# Mutating a helical minibinder against the sigma factor csfU

Target, the extracytoplasmic function sigma factor csfU from Eubacteriales: MNDARIISQIKAGKKELFDTLIKKYYDSIYCYCYRHVDNKMTAQDLTQDVFITVINNIENYKHYGKFENYLYVIAKNKCKDFWKKKQPIYLESLDKEISNQELSDIENKMFIKEALTKLPELEFEVIILRYYHDLRFKDIAKIMESSVSVTKYRMSRALKKLELYLEGGKL

Starting binder, 69 residues: MARARRAAEDLLSIVDSASPRLRRLLLLLLRRILRKFIRSGDTSPKIVNAMAQIRAAFKKYGVSEYADN

This is the structural model for those sequences.
């Protein structure tokens, strides 16, 4: 059953079908939020807020494209709102905590994680949506409110910057 | 080409242990480096070996070296 049919049945009164949509998209939305806020508890809270927003607004949802794109727009806005609340606080961070069991996996990925953090925000977003979330460029363009041409240009720039950073990371 | 070769070696060192999502990005970056090697025409043994390792990773994960983006 595709998302449009599930949503139609929810609107017809079968509210238990929200569980089907949540189970389908929870991990994707959580991973998106986590990459943007880098905190497991905050990512969980934002993910719950995304699905609460969907539940509260499903009657106004117009099936204009993919339901998945709607979720990513909400998640993007929730992450932006979270950072707006944090802007007045600019204390230097003294400590960062990482789970000991994940250190070996993080160590194997540290140089790529560092390279990704060097990207401008819009280039980082295109990389995340394209390769971590496997969205098509036309869907990314809709989520980011850009053209497909601009989205592909940002991808090309991002990949070139990642390549150059990895080549010069030992300068 | 030495810097590009080292970048390829770094990416290859983590490609097998990476999550599927990260692996896809790593393989895309490896494709860009492979294209750089091809364009350079560099036939040194170290570059030829790096190209062979990249192609082996593509074969292992079912990735075409000619796929766009």
């Amino acid at each position: 059953m595709n998302d449009a049919r599930i949503i139609s049945q929810i609107k017809a009164g079968k509210k238990e079908l929200f569980d089907t949509l949540i189970k389908k998209y929870y991990d994707s939305i959580y991973c998106y939020c986590y990459r943007h806020v880098d905190n497991k508890m905050t990512a969980q809270d934002l993910t719950q807020d995304v699905f609460i927003t969907v539940i509260n607004n499903i009657e106004n949802y117009k099936h204009y494209g993919k339901f998945e794109n709607y979720l990513y727009v909400i998640a993007k806005n929730k992450c932006k709102d979270f950072w707006k609340k944090k802007q007045p606080i600019y204390l230097e961070s003294l400590d960062k905590e990482i789970s000991n069991q994940e250190l070996s996996d993080i160590e194997n990925k540290m140089f790529i994680k560092e390279a990704l953090t060097k990207l401008p925000e819009l280039e980082f977003e295109v990389i995340i949506l394209r390769y971590y979330h496997d969205l098509r460029f036309k869907d990314i363009a809709k989520i980011m409110e850009s053209s497909v041409s601009v989205t592909k240009y940002r991808m090309s720039r991002a990949l070139k910057k990642l390549e150059l950073y990895l080549e010069g990371g030992k300068l | 080409m030495a810097r590009a070769r080292r970048a390829a070696e770094d990416l290859l060192s983590i490609v097998d242990s990476a999550s599927p999502r990260l692996r896809r990005l790593l393989l895309l970056l490896l494709r860009r480096i492979l294209r750089k090697f091809i364009r350079s025409g560099d036939t040194s043994p170290k570059i030829v070996n790096a190209m062979a390792q990249i192609r082996a990773a593509f074969k292992k994960y079912g990735v075409s070296e000619y796929a766009d983006n």

The site was largely helical. It combined hydrophobic target residues (Phe111, Ile112, Leu159, Leu162, Leu166) with two tyrosines (Tyr131, Tyr132) and several acids (Asp134, Glu163, Glu167), and binder helices 1 and 2 lay against it. Every structure, gain, loss and neutral result here was computed rather than measured.

Each round mutated the current lead and was compared with it. All mutations were in the binder, and residues numbered above 100 belong to the target.

## Round 1

With isoleucine in place of Ala7, recognition of the target was predicted to deteriorate. Ala7, in helix 1, had rested against Leu166 and Glu167, and the variant gave no reliable pose. The branched side chain probably needed more room than this close approach allowed.

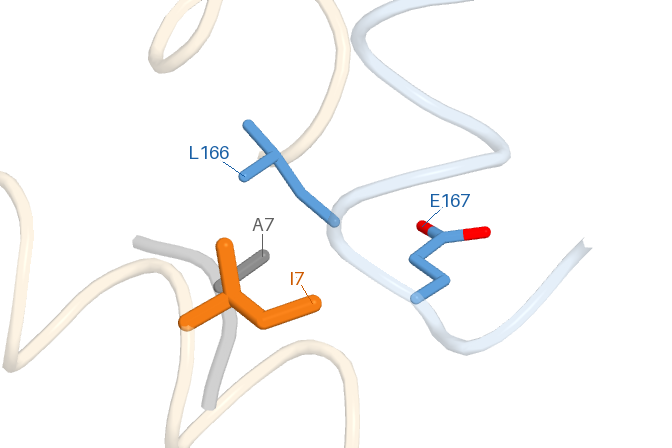
Isoleucine (new, orange) in place of Ala7 (old, gray), with target Leu166 and Glu167 (blue). Each close-up shows one of several predicted models, with close polar atoms joined by dashes; the text counts only contacts that most of the models share.

## Round 2

Phenylalanine in place of Ile33 gave a tighter predicted grip. Ile33, in helix 2, had only grazed Glu163, whereas the ring lay against Glu163, Leu166 and Glu167, plausibly covering the leucine and the glutamates' nonpolar stems. Binder Asn69 also gained contact with Phe137. This variant became the current lead.

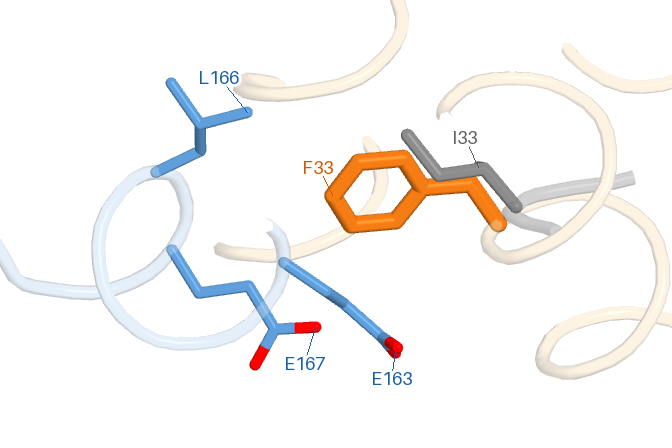
Phenylalanine in place of Ile33, with target Glu163, Leu166 and Glu167.

## Round 3

Phenylalanine in place of Leu11 greatly weakened modelled binding. From helix 1, Leu11 had nestled among Phe111, Ile112 and Leu166. No dependable pose remained although the position stayed hydrophobic, suggesting that shape mattered.

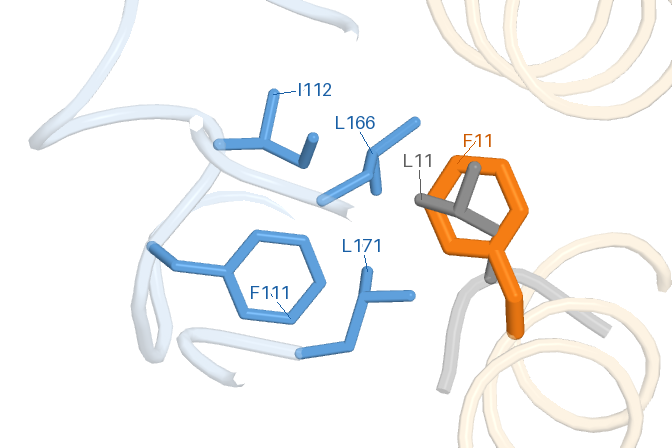
Phenylalanine in place of Leu11, with target Phe111, Ile112 and Leu166.

## Round 4

With asparagine in place of Ala4, the computed interface became much weaker. Ala4, early in helix 1, had touched Glu167. The variant could not be placed with confidence, perhaps because an amide crowded a gap suited to a methyl group.

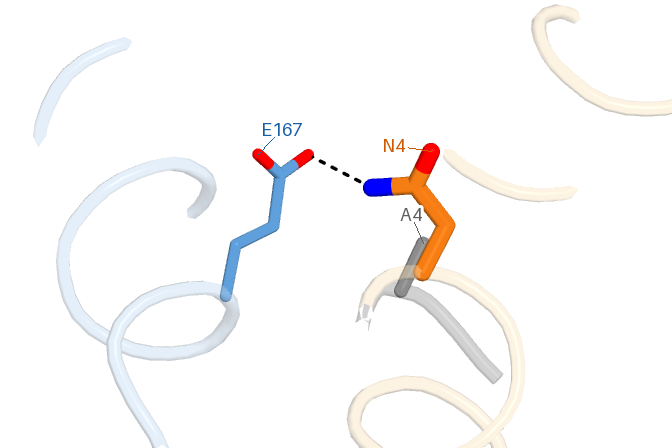
Asparagine in place of Ala4, with target Glu167.

## Round 5

When phenylalanine in place of Leu11 was paired with glutamate in place of Arg21, predicted recognition deteriorated sharply. Arg21, in helix 2, had leaned on Tyr132 and hydrogen-bonded to its backbone. The variant's pose was uncertain. Since the Leu11 mutation had been very damaging alone, the glutamate's effect could not be read.

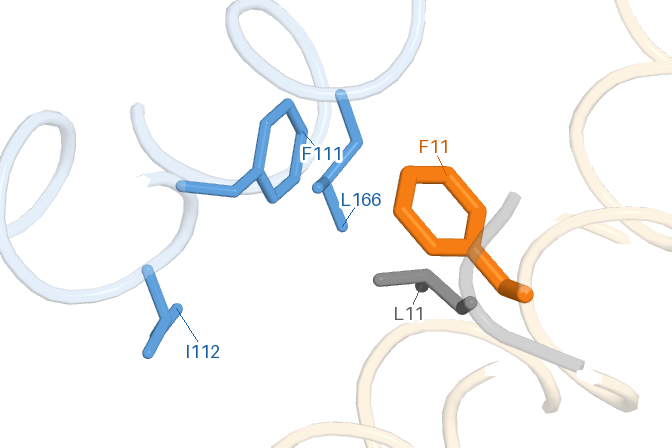
Phenylalanine in place of Leu11, with target Phe111, Ile112 and Leu166.

## Round 6

The variant with tryptophan in place of Leu11 had a far looser predicted grip. No trustworthy complex emerged. Like phenylalanine, the broad, rigid indole probably fitted poorly where leucine had met Phe111, Ile112 and Leu166.

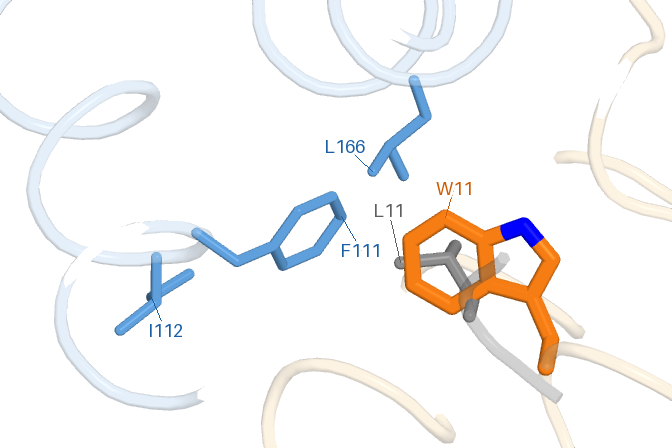
Tryptophan in place of Leu11, with target Phe111, Ile112 and Leu166.

## Round 7

Lysine in place of Arg24 left modelled binding about as it was. This helix 2 position kept its salt bridge to Asp134, gained contact with Tyr131 and no longer sat near the like charge of Arg130, while binder Asn69 left Phe137. Either cation seemed to serve, and the current lead kept arginine.

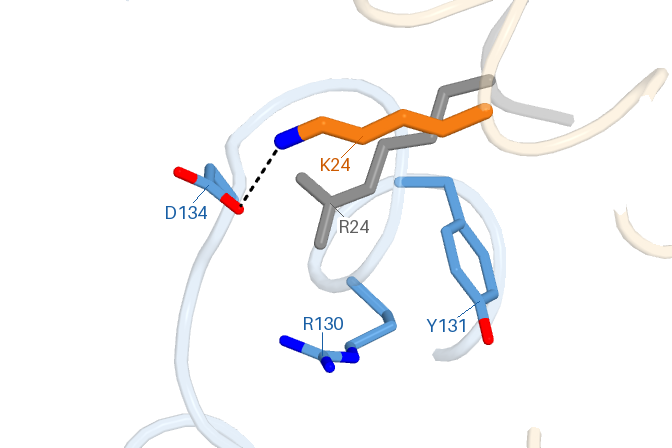
Lysine in place of Arg24, with target Arg130, Tyr131 and Asp134.

## Round 8

With asparagine in place of Phe33 and serine in place of Lys36, the predicted interface became far weaker. These helix 2 mutations removed both the ring lying on Leu166 and the charge bridging Glu163 and Glu167, and left no reliable pose. This round could not divide the cost between them.

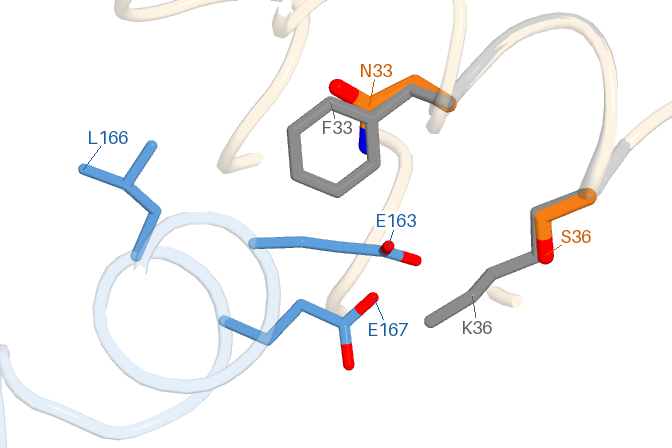
Asparagine in place of Phe33 and serine in place of Lys36, overlaid on the earlier pose, with target Glu163, Leu166 and Glu167.

## Round 9

With histidine in place of Leu11, recognition was expected to deteriorate. The binding arrangement was unresolved, though the penalty was milder than with phenylalanine or tryptophan. A smaller ring may have crowded the hydrophobic patch less while remaining too flat and polar to replace leucine.

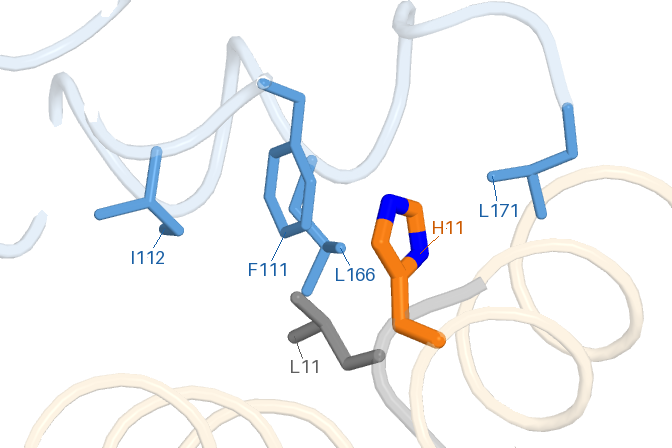
Histidine in place of Leu11, with target Phe111, Ile112 and Leu166.

## Round 10

Glycine in place of Lys36 gave a much looser computed grip. Lys36 had formed salt bridges with Glu163 and Glu167, which apparently outweighed its nearness to the positive Lys160. The variant had no dependable pose. Besides removing the charge, glycine may have destabilized helix 2.

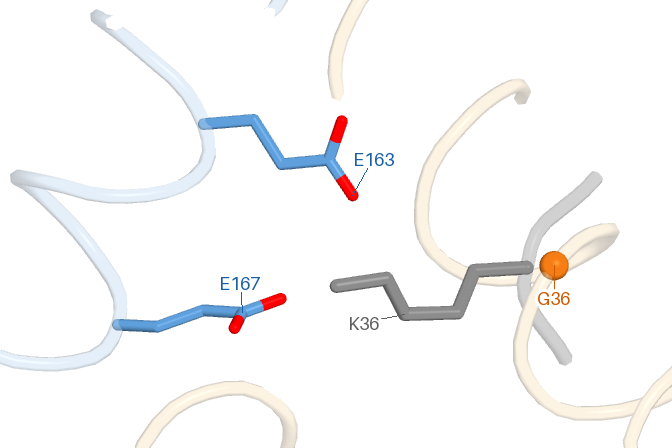
Glycine in place of Lys36, overlaid on the earlier pose, with target Glu163 and Glu167.

## Round 11

Glycine in place of Ser17 left predicted binding essentially unchanged. Neither residue made a lasting target contact from this helix 1 position, which probably explained the tolerance. Binder Asn69 lost its contact with Phe137, and the mutation was not kept.

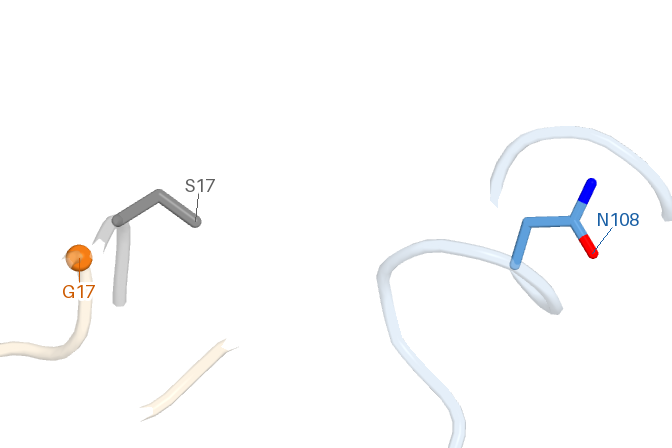
Glycine in place of Ser17, with target Asn108.

## Round 12

With tyrosine in place of Arg32, the modelled interface became much weaker. Arg32, in helix 2, had stretched along Leu159 and Lys160 and formed a salt bridge with Glu163. The variant could not be positioned reliably; a stiff ring may not have fitted where the flexible chain had run.

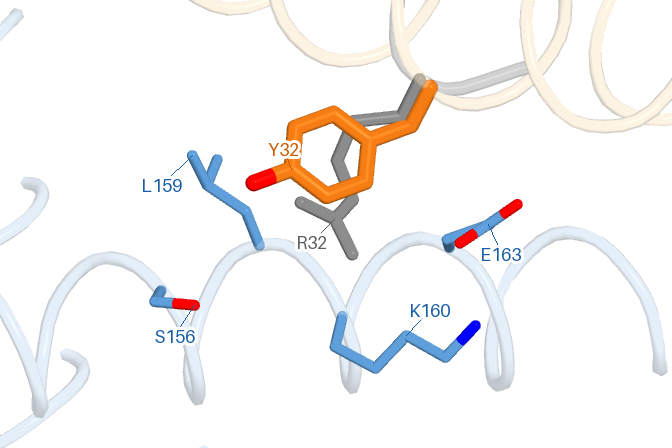
Tyrosine in place of Arg32, with target Leu159, Lys160 and Glu163.

## Round 13

With tyrosine in place of Ser17 and tryptophan in place of Leu29, predicted recognition deteriorated severely. No convincing pose was found. Leu29, in helix 2, had sat against Leu162 while Ser17 had no steady partner, so crowding at position 29 seemed the likelier cause, though neither mutation was tested alone.

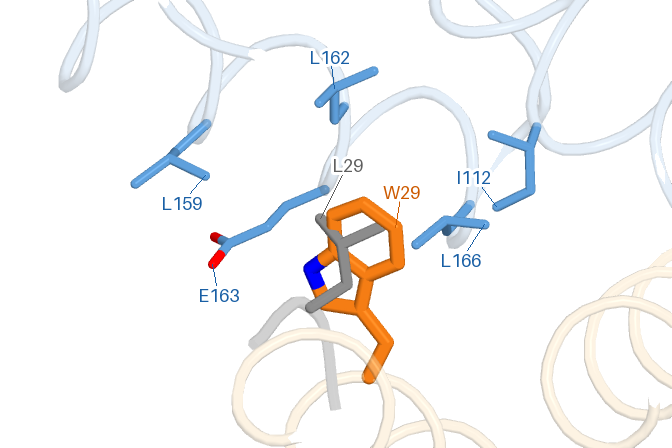
Tryptophan in place of Leu29, with target Ile112, Leu159, Leu162 and Leu166.

## Round 14

The variant with aspartate in place of Leu22 had a far tighter predicted grip. Leu22, early in helix 2, had contacted Lys109. Aspartate instead touched Ile112 and hydrogen-bonded to Tyr132, and that bond plausibly helped seat the helix.

Binder Leu25 shifted from Ile127 to Ile112 and Tyr132, while Asp10 lost its packing against Phe111, as did Arg32 against Lys160. This variant became the current lead.

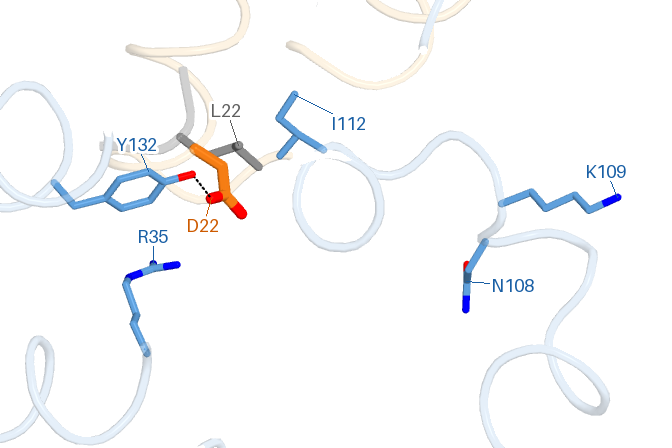
Aspartate in place of Leu22, with target Arg35, Asn108, Lys109, Ile112 and Tyr132.

## Round 15

Phenylalanine in place of Leu28 greatly weakened computed binding. Leu28, in helix 2, had touched Tyr131 and Leu159, but the ring reached only Tyr131. Although binder Leu25 and Leu26 gained hydrophobic contacts, Ala4 and Ala7 both lost Glu167, suggesting that the added bulk shifted the binder on the site.

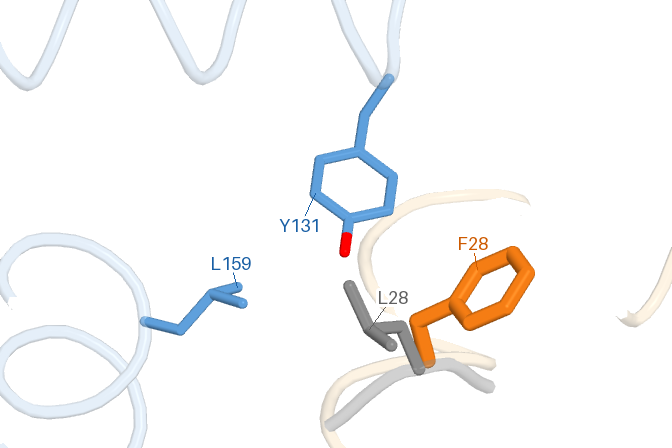
Phenylalanine in place of Leu28, with target Tyr131 and Leu159.

## Round 16

With glycine in place of Arg21 and alanine in place of Leu28, the predicted interface became stronger. Gly21 only brushed the tyrosines, and Ala28 kept Tyr131 but gave up Leu159. Binder Asp22 and Leu25 left Ile112 and gained packing against Tyr132 and Ile127, respectively, while Arg24 traded its salt bridge with Asp134 for simple contact.

Smaller side chains may have let helix 2 settle better, but neither mutation could be credited alone. Both passed into the current lead.

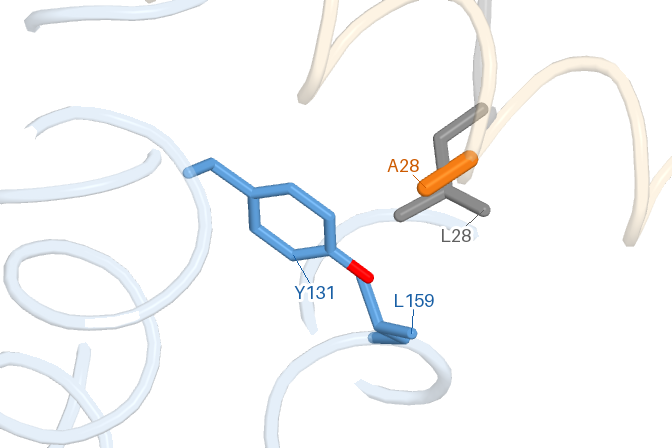
Alanine in place of Leu28, with target Tyr131 and Leu159.

## Round 17

With asparagine in place of Arg32, recognition was predicted to continue about unaltered. Asparagine merely skimmed Leu159, Lys160 and Glu163, so arginine's packing and salt bridge appeared dispensable. Tyrosine's earlier penalty therefore more likely reflected its shape than the lost charge. The current lead kept arginine.

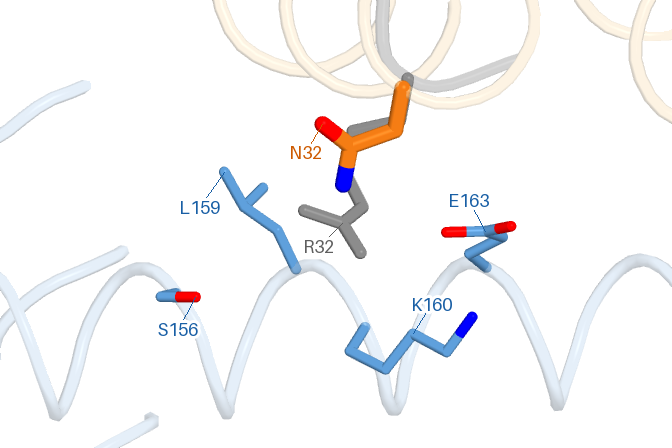
Asparagine in place of Arg32, with target Leu159, Lys160 and Glu163.

## The final design

The best design overall came from round 16: MARARRAAEDLLSIVDSASPGDRRLLLALLRRFLRKFIRSGDTSPKIVNAMAQIRAAFKKYGVSEYADN

It carried glycine in place of Arg21, aspartate in place of Leu22, alanine in place of Leu28 and phenylalanine in place of Ile33. Its interface was confidently modelled, and its predicted binding was far better than that of the starting design.

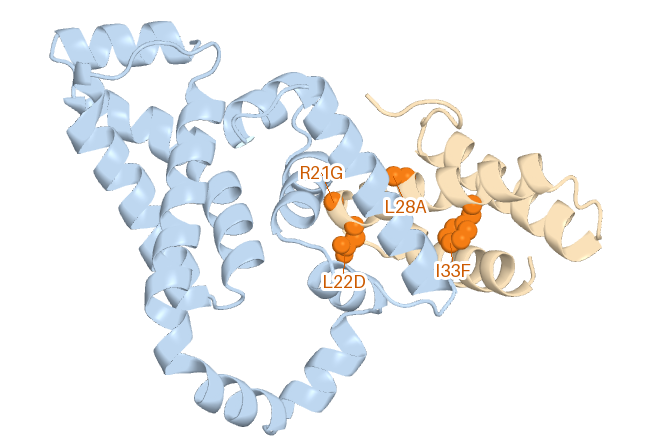
The final complex, with the target pale blue, the binder pale orange and side chains that differ from the start as orange spheres.

## What this target wants from a binder

On helix 1, the predictions favored alanine at positions 4 and 7, close against Glu167, and leucine at 11, against Phe111 and Leu166.

On helix 2, they favored aspartate at 22 to hydrogen-bond with Tyr132, phenylalanine at 33 to cover Leu166 and the nearby glutamates, and lysine at 36 to pair with Glu163 and Glu167. Binder Leu25, Leu26 and Leu29 supplied hydrophobic packing, though none was mutated alone. Small residues at 21 and 28 were favored as a pair, while glycine at 17, lysine at 24 and asparagine at 32 were tolerated.

The predictions argued against enlarging the helix 1 alanines, stripping away the Lys36 side chain, or putting rings at 11, 28, 32 and probably 29. An added ring helped only at 33, where the original side chain had scarcely reached the target.